# Designing a minibinder for a gamma-glutamylcyclotransferase

The starting design is a 74-residue minibinder that rests its second and third helices, the loop between them and its C-terminal tail against a gamma-glutamylcyclotransferase from Pseudoalteromonadaceae. All structures and binding effects here are computed, and none has been tested experimentally.

Starting design: MSEKERKRKKRIAKLFKKRLKKFIKENPDISPEEIEELIKIFEVFDPFLSRFDSMSDEDFVDYLFNLFESYGGQ

Target: MSNKPHINFAFGSNLSTKRLFARLPQARCLGVAKLYQHRLTFNMLSTDGSAKCTIEPTSYRDDVVIGVLYGLDDEELAMLDAIEGERYDRVSIEVDSAQHGLIEAYCYIANTFIEDQLPFDWYVQHVLNGALEHTFPSEYVALIEAQTHVTDHFTERSEREWQLHRPLKKTKKA

Predicted structure:
């Protein structure tokens, strides 16, 4: 932790450690945290024309975004800023970690929105796999599973992104 | 910065420029703004090249283009 002073709260595709480490291989996973009185939405307008995750505050005490904390050094924070791009703003928020208590973390909140576009299927799969990896509550997983999505017709990108989710080859047992 | 690091940075800049010309030729509808975003990714990552010593020069350039193609997405 001392050499990774920046804490990022991931709530979208970077819930998957495979996804995050493909981008920042030296980041450190610090476990699960909750952001109260917020809701996960799939309405950030990406430059690729698809919708991606953001979060929005709500007035309801029972609304929660569940995410994963990553420790980053200065260089990794600069890299993550570039990866997330200008359509997110990095902000400070307070999150509740079972392991670390109430802590301040950065997260990336959309500044550009879309109402009539869906996320790509592989993007929703990154979010779902991350939630399953970290054993999120079944009700939260069900909300992600219910998210409508579209096929990414840019075949090379789609194949590359789906490669991260390819399971180990199963041996057939008699 | 060592002589080896300086030479690697020169090779990578040359590879990136060559790959960018090819990318633009293969994607004639790409906007100037998208080209600027790709160049910005290169400019941010170039000072940190030593973190990617395990990648070949070609693999590092491919990695940058892959980041761009999946740009954004918290």
């Amino acid at each position: 932790m001392s050499n990774k002073p920046h804490i990022n709260f991931a709530f979208g595709s970077n819930l998957s450690t495979k996804r995050l480490f493909a981008r920042l291989p030296q980041a450190r996973c610090l476990g699960v945290a909750k952001l109260y009185q917020h809701r996960l939405t799939f309405n950030m307008l990406s430059t690729d024309g698809s919708a991606k995750c953001t979060i929005e505050p709500t007035s309801y005490r029972d609304d929660v975004v569940i995410g994963v904390l990553y420790g980053l050094d200065d260089e990794e924070l600069a890299m993550l800023d570039a990866i997330e791009g200008e359509r997110y703003d990095r902000v400070s928020i307070e999150v509740d970690s079972a392991q670390h208590g109430l802590i301040e973390a950065y997260c990336y909140i959309a500044n550009t929105f879309i109402e009539d576009q869906l996320p790509f299927d592989w993007y929703v799969q990154h979010v779902l796999n991350g939630a399953l990896e970290h054993t999120f509550p079944s009700e939260y997983v069900a909300l992600i599973e219910a998210q409508t999505h579209v096929t990414d017709h840019f075949t090379e990108r789609s194949e590359r992104e789906w490669q991260l989710h390819r399971p180990l080859k199963k041996t057939k047992k008699a | 910065m060592s002589e080896k690091e300086r030479k690697r940075k020169k090779r990578i800049a040359k590879l990136f420029k060559k790959r960018l010309k090819k990318f633009i030729k293969e994607n004639p509808d790409i906007s100037p703004e998208e080209i600027e975003e790709l160049i910005k990714i290169f400019e941010v990552f170039d000072p940190f090249l030593s973190r990617f010593d395990s990648m070949s020069d070609e693999d590092f350039v491919d990695y940058l283009f892959n980041l761009f193609e999946s740009y954004g997405g918290q």

The binder's Val44, Phe45, Phe48 and Phe52 cover a target helix bearing Met79, Ala82 and Ile83, while binder Arg51 pairs with nearby acidic residues. The binder's third helix passes target Arg23 and Arg160, and its tail reaches target Phe11 and Tyr88. Each mutant is made from the best design so far, called the reference, and compared with it.

## V44A/Y63Q/S70E

Q: Binder Val44 rests on target Ala82, Tyr63 hydrogen-bonds to the target's Arg23 backbone, and Ser70 bonds to target Arg23 and Glu161. What does V44A/Y63Q/S70E do?

A: Predicted binding is much weaker. Ala44 only grazes the target, and binder Gly72 loses its backbone bond to target Ile83. Glu70 forms salt bridges with target Arg19 and Arg23 but presses against Glu161, so repulsion and lost packing may outweigh the new pairings.

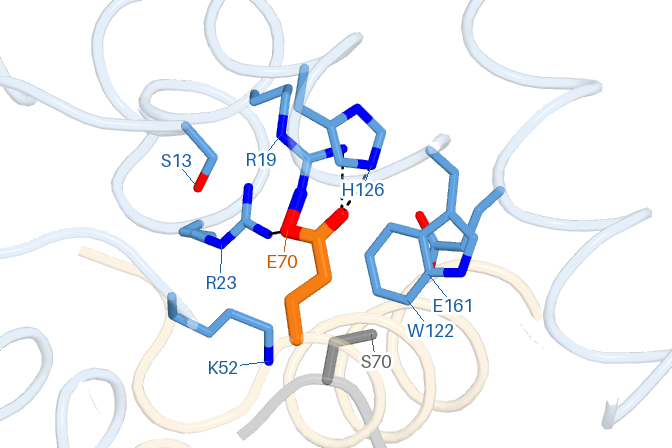
S70E, with the old side chain gray, the new one orange, and target residues including Arg19, Arg23 and Glu161 blue. Here and below, any dashes link polar atoms that lie close in one sampled model; the text follows the consensus of the predictions, so the two can differ.

## M1E/S70G/Q74N

Q: Binder Met1 has no steady partner, Ser70 bonds to target Arg23 and Glu161, and Gln74 lies against target Phe11 and Tyr88. How does M1E/S70G/Q74N fare?

A: It is predicted to be neutral and is not kept. Gly70's backbone bonds to target Arg19 and Arg23, and Asn74 to the target's Tyr108 backbone. Binder Gly73 loses its bond to target Ser13, so gains and losses may cancel.

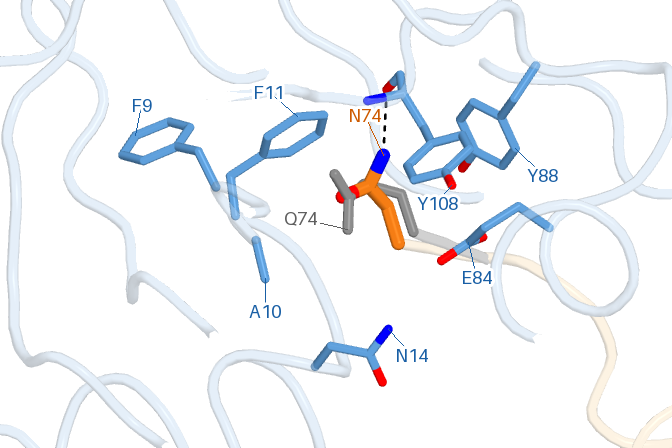
Q74N beside target Phe11, Tyr88 and Tyr108.

## F48Y/S70L/Q74L

Q: Binder Phe48 covers target Glu75, Ala78 and Met79, Ser70 bonds to target Glu161, and Gln74 touches target Phe11. What follows from F48Y/S70L/Q74L?

A: The mutant comes out far behind in the prediction. It has no reliable placement, so contacts cannot explain the loss, though the leucines may suit their polar surroundings poorly.

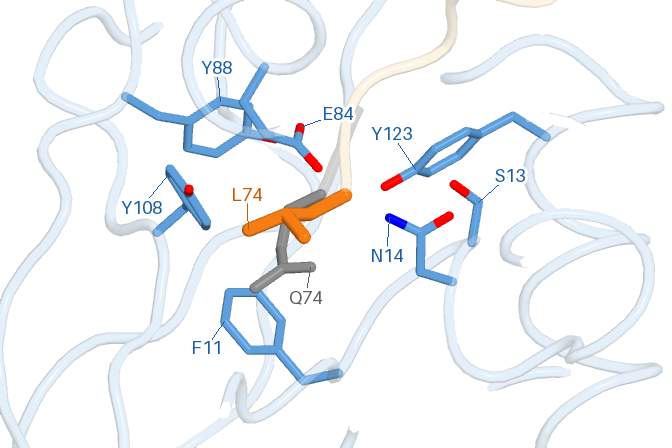
Q74L with target Phe11, Glu84 and Tyr88.

## F48R/R51Y/G73H

Q: Binder Phe48 covers target Met79, Arg51 pairs with target Asp73, Glu75 and Glu76, and Gly73's backbone bonds to target Ser13. What about F48R/R51Y/G73H?

A: The modelled interaction gets much weaker. Arg48 finds no lasting partner, and Tyr51 touches target Pro25 but cannot form salt bridges. These losses probably outweigh His73's new packing against target Lys52 and Tyr123.

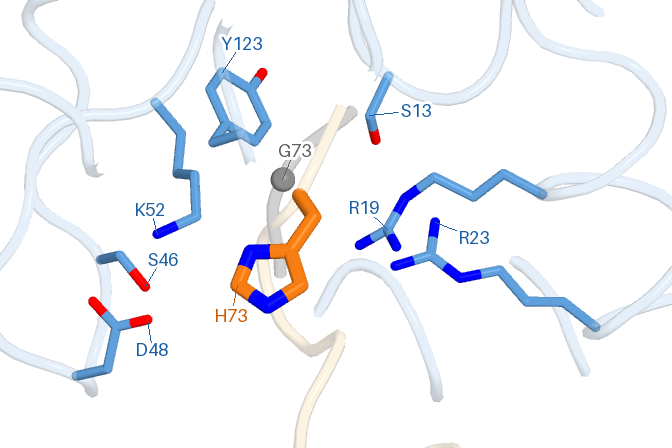
G73H among target Ser13, Lys52 and Tyr123.

## N66Y/S70G/Y71R

Q: Binder Asn66 bonds to target Arg160, Ser70 to target Arg23 and Glu161, and Tyr71 leans on target Thr47 and Gly85. What does N66Y/S70G/Y71R bring?

A: Predicted binding is much stronger, and this becomes the reference. Tyr66 lies against target Ala22 and Arg160, and Gly70's backbone bonds to target Arg19 and Arg23. Arg71 hydrogen-bonds to target Thr47 and meets Asp48, whose negative charge plausibly suits it. Binder Glu33 and Glu34 also reach target Thr47. No change can be credited alone, and S70G has already appeared in a neutral mutant.

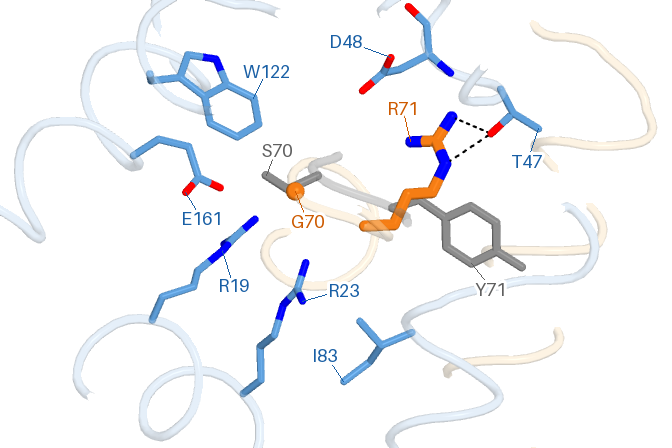
Y71R and S70G with target Arg19, Arg23, Thr47 and Asp48.

## E34L/Y63R/G73E

Q: Binder Glu34 touches target Thr47, Tyr63 bonds to the target backbone at Ala22 and Arg23, and Gly73's backbone bonds to target Ser13, Glu84, Tyr88 and Tyr123. How does E34L/Y63R/G73E compare?

A: It is predicted to be strongly deleterious. Leu34 still touches target Thr47, but Arg63 loses the tyrosine's hydrogen bonds. Glu73 pairs with target Arg19 and Arg23 yet approaches Glu161, which may repel it.

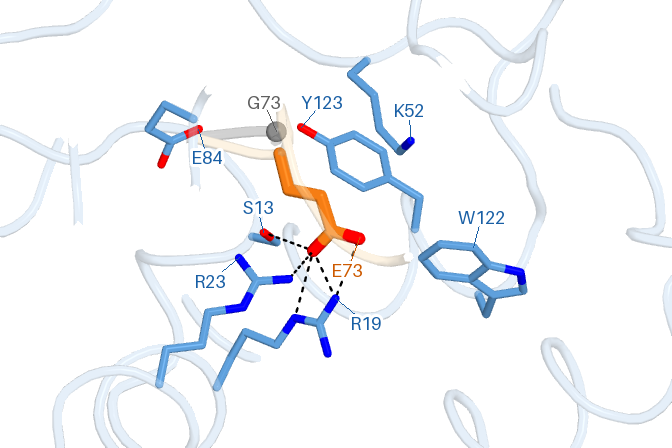
G73E near target Ser13, Arg19 and Arg23.

## F48V/Y63H/Q74N

Q: Binder Phe48 touches target Glu75 and Met79, Tyr63 bonds to target Ala22 and Arg23, and Gln74 now rests on target Phe11 and Tyr108. What happens with F48V/Y63H/Q74N?

A: Predicted binding is essentially unchanged, and the reference stays. Val48 keeps the same partners, His63 bonds only to target Ala22, and Asn74 adds a bond to the target's Tyr108 backbone. Small gains and losses may balance.

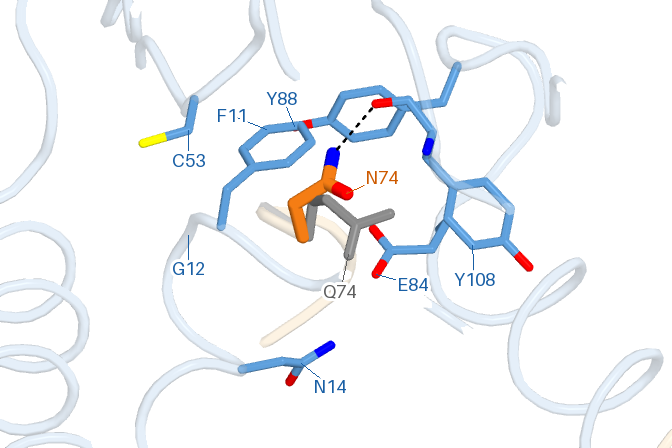
Q74N with target Gly12, Asn14 and Tyr108.

## Y66D/G70E/Q74I

Q: Binder Tyr66 lies on target Ala22 and Arg160, Gly70 bonds to target Arg19 and Arg23, and Gln74's backbone bonds to target Asn14 and Glu84. Where does Y66D/G70E/Q74I land?

A: It comes out far behind in the prediction. Asp66 and Glu70 gain salt bridges, but Glu70 again crowds target Glu161, and Ile74 lacks the bonds to target Asn14 and Glu84. Repulsion and a looser tail are plausible causes.

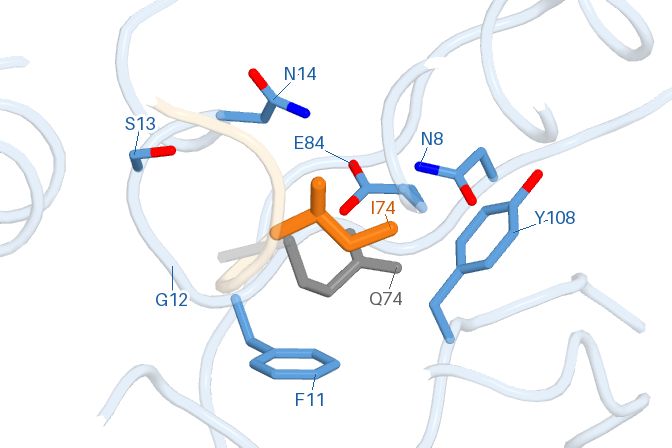
Q74I beside target Gly12, Glu84 and Tyr108.

## E33K/L67Y/E69F

Q: Binder Glu33 pairs with target Arg87, Leu67 sits against target Arg23 and Ile83, and Glu69 pairs with target Arg160. What is expected of E33K/L67Y/E69F?

A: Predicted binding is greatly reduced, and the binder's position becomes uncertain. Removing acidic partners of target arginines could contribute, but there are no dependable contacts to confirm this.

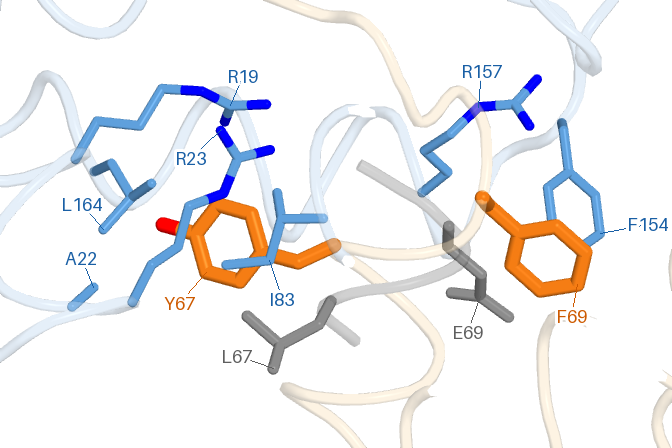
L67Y and E69F with target Arg23, Ile83 and Phe154.

## I41M/F48I/R71L

Q: Binder Ile41 touches target Ala82, Phe48 covers target Glu75 and Met79, and Arg71 engages target Thr47, Asp48 and Lys52. How does I41M/F48I/R71L do?

A: The modelled interaction gets far weaker. Ile48 keeps its partners, but Met41 makes only glancing contact and Leu71 turns to target Ile83. Binder Glu33 and Glu37 also leave target Thr47, suggesting that this polar patch comes apart.

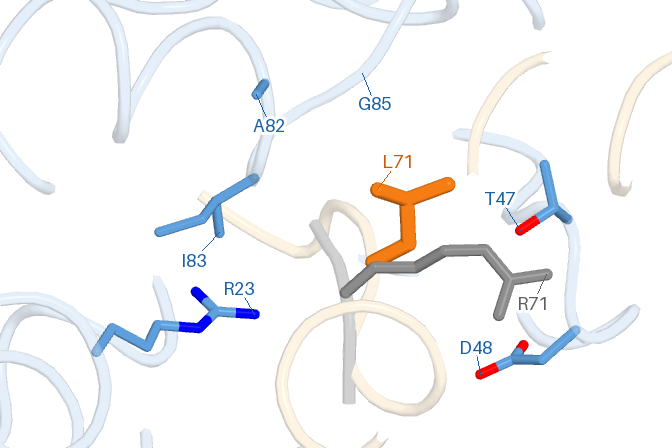
R71L with target Thr47, Asp48 and Ile83.

## E69L/G72E/G73F

Q: Binder Glu69 pairs with target Arg160, while the Gly72 and Gly73 backbones bond to target residues including Ile83 and Ser13. What results from E69L/G72E/G73F?

A: Predicted binding is weaker. Glu72 gains bonds to target Ser46 and Thr47, and Phe73 meets target Tyr123. However, Leu69 cannot keep the salt bridge, and binder Gly70 loses target Arg19. Replacing glycines may also strain the tail, since glycine allows backbone angles that other residues resist.

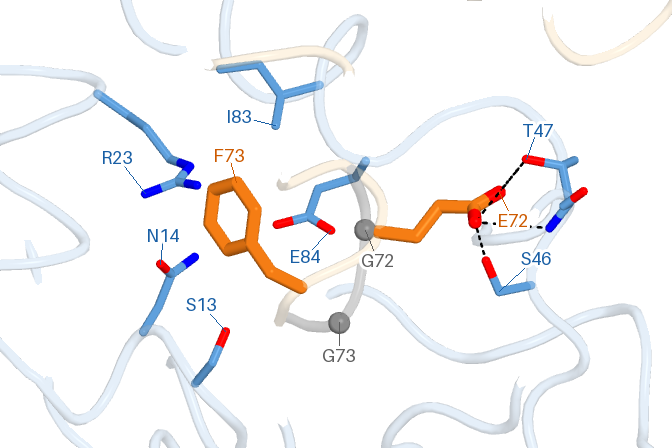
G73F and G72E among target Ser13, Ser46 and Thr47.

## E33F/E34R/E37R

Q: Binder Glu33, Glu34 and Glu37 gather around target Thr47, with Glu33 also reaching target Arg87. What does E33F/E34R/E37R do?

A: It is predicted to be highly deleterious, and no trustworthy bound arrangement emerges. One guess is that turning this acidic face positive repels target Arg87.

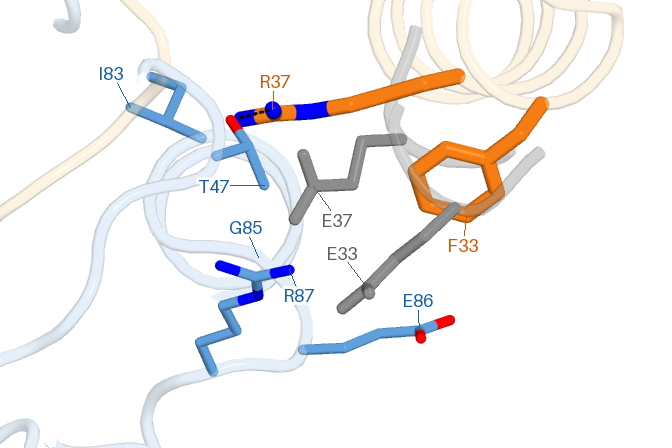
E37R and E33F near target Thr47, Glu86 and Arg87.

## E33Y/E34N/R71Q

Q: Binder Glu33, Glu34 and Arg71 all touch target Thr47. What happens when E33Y/E34N/R71Q swaps their charges for uncharged polar groups?

A: Predicted binding is sharply reduced. Tyr33 stays on target Thr47 without the salt bridge to Arg87, Asn34 disengages, and Gln71 holds only through its backbone. Polarity without charge seems insufficient here.

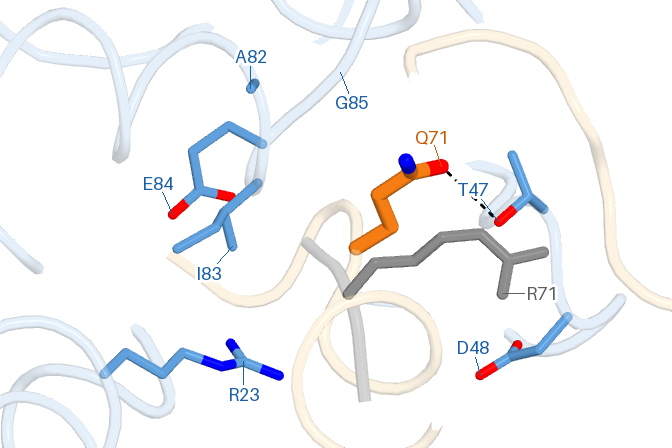
R71Q with target Thr47, Asp48 and Gly85.

## V44F/G70D/G72R

Q: Binder Val44 nestles against target Ala78, Met79 and Ala82, and the Gly70 and Gly72 backbones both bond to target Arg23. How does V44F/G70D/G72R fare?

A: It falls far behind in the prediction and cannot be placed with confidence. Every change adds bulk, so crowding is a reasonable but unconfirmed explanation.

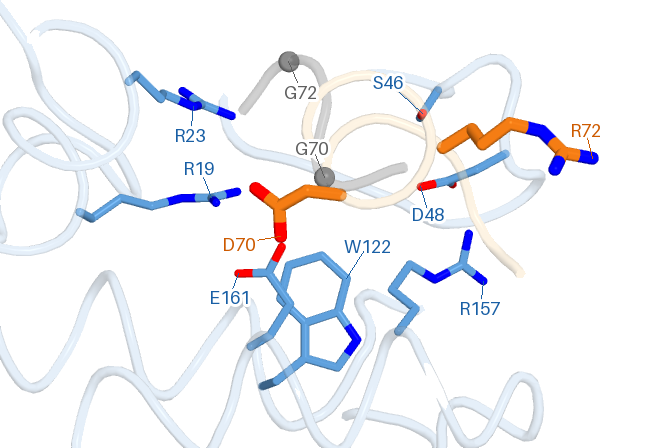
G72R and G70D, laid onto the reference's pose, with target Arg19, Arg23 and Glu161.

## M1E/I35L/Q74N

Q: Binder Met1 and Ile35 make no lasting contact, while Gln74 rests on target Phe11 and Tyr108. What comes of M1E/I35L/Q74N?

A: Predicted binding is improved, and this mutant becomes the reference. Asn74 adds packing against target Tyr88 and hydrogen bonds to the target backbone at Gly12 and Tyr108, although binder Gly73 loses its bond to target Tyr88. The shorter amide may fit better, but Q74N also appears in neutral mutants, so the other changes may contribute.

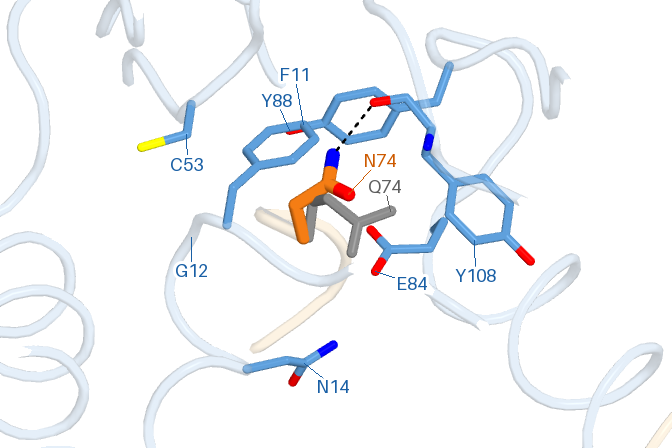
Q74N among target Phe11, Gly12, Tyr88 and Tyr108.

## R51T/Y66D/R71F

Q: Binder Arg51 pairs with target Asp73, Glu75 and Glu76, Tyr66 covers target Ala22 and Arg160, and Arg71 meets target Thr47 and Asp48. What about R51T/Y66D/R71F?

A: The modelled interaction gets much weaker. Thr51 manages just a hydrogen bond to target Glu75, Asp66 has no steady partner, and Phe71 shifts toward target Ala22. Several anchors probably fail together.

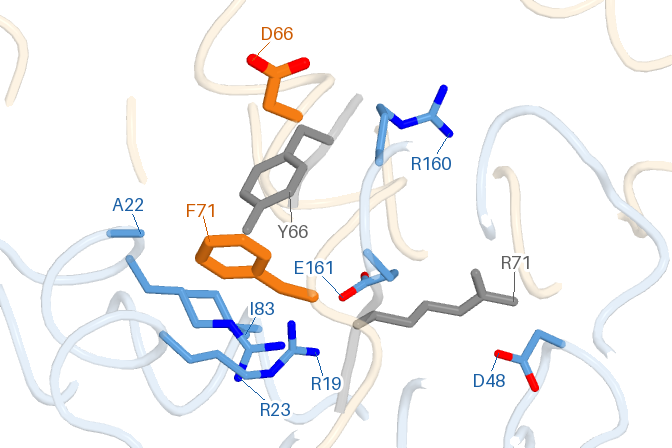
R71F and Y66D with target Ala22, Arg23 and Arg160.

## R51N/L67E/R71N

Q: Binder Arg51 faces the acidic patch around target Glu75, Leu67 touches target Arg23 and Ile83, and Arg71 bonds to target Thr47. How does R51N/L67E/R71N compare?

A: It is predicted to be strongly deleterious. Glu67 gains a salt bridge to target Arg23, but both asparagines scarcely reach the target. They likely lack the length and charge that arginine supplies.

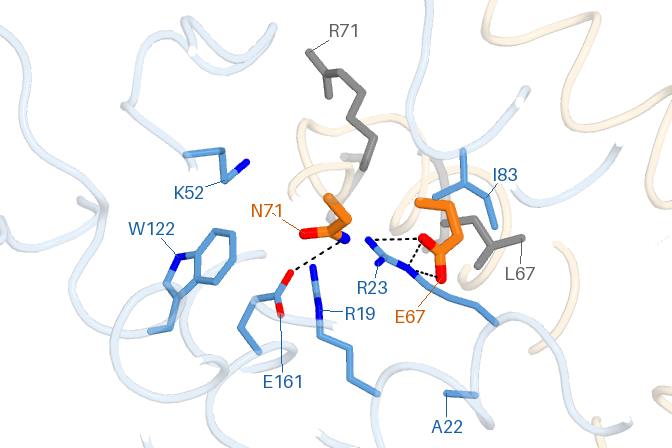
R71N and L67E near target Arg19, Arg23 and Lys52.

## E34A/F45H/F48V

Q: Binder Glu34 touches target Thr47, Phe45 covers target Met79 and Ile83, and Phe48 covers target Glu75 and Met79. What does E34A/F45H/F48V yield?

A: Predicted binding is about unchanged, and the reference stays. Ala34 only brushes target Thr47, while His45 and Val48 remain on target Met79. Binder Ile41 picks up target Ile83 and binder Lys40 pairs with target Glu86, perhaps compensating for lost packing.

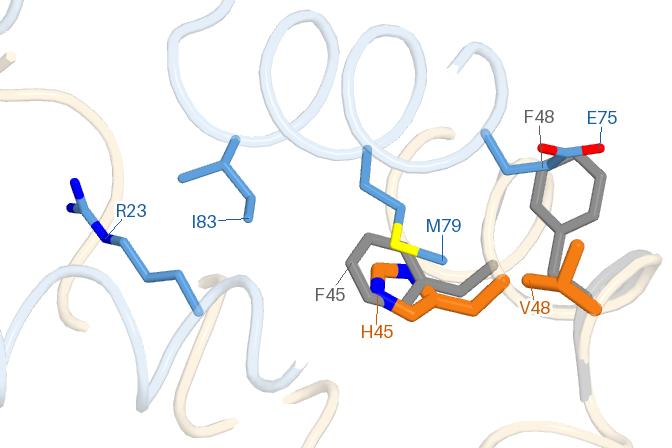
F48V and F45H with target Glu75, Met79 and Ile83.

## M1E/I35L/N66Y/S70G/Y71R/Q74N

The best design overall combines N66Y/S70G/Y71R with M1E/I35L/Q74N. Its predicted binding is much stronger than the starting design's, and its interface is modelled with confidence.

Final design: ESEKERKRKKRIAKLFKKRLKKFIKENPDISPEELEELIKIFEVFDPFLSRFDSMSDEDFVDYLFYLFEGRGGN

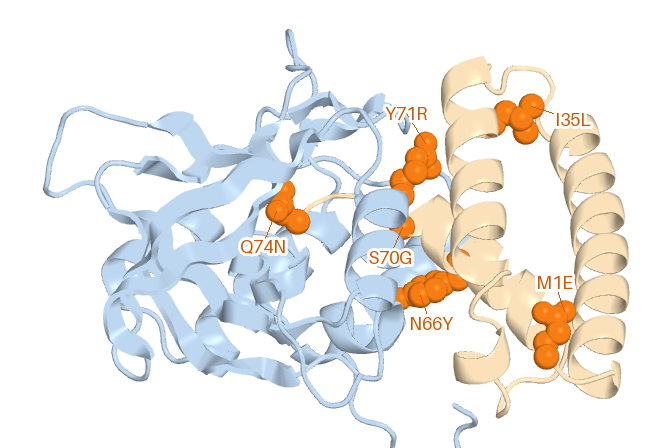
The whole final complex, with the target pale blue, the binder pale orange, and side chains that differ from the start as orange spheres.

## What this target wants

Because changes always come in groups, these preferences are inferences. The predictions favor arginine at binder position 71, beside target Thr47 and Asp48, and at position 51, facing target Asp73, Glu75 and Glu76. They also favor keeping binder Glu33 and Glu37 near target Thr47, whereas Glu34 appears more dispensable.

Along the target's Met79 helix, the favored design has hydrophobic residues at binder positions 41, 44, 45, 48 and 52, with apparent room for histidine at 45 and valine at 48. Binder Tyr63, Tyr66 and Leu67 hold the region around target Ala22 and Arg23.

The tail attaches largely through its backbone, and the predictions favor glycine at binder positions 70, 72 and 73, with an amide, perhaps best asparagine, at 74. They disfavor larger side chains in place of those glycines, loss of either anchoring arginine, and acidic groups near target Glu161, even when those groups gain salt bridges to target Arg19 and Arg23.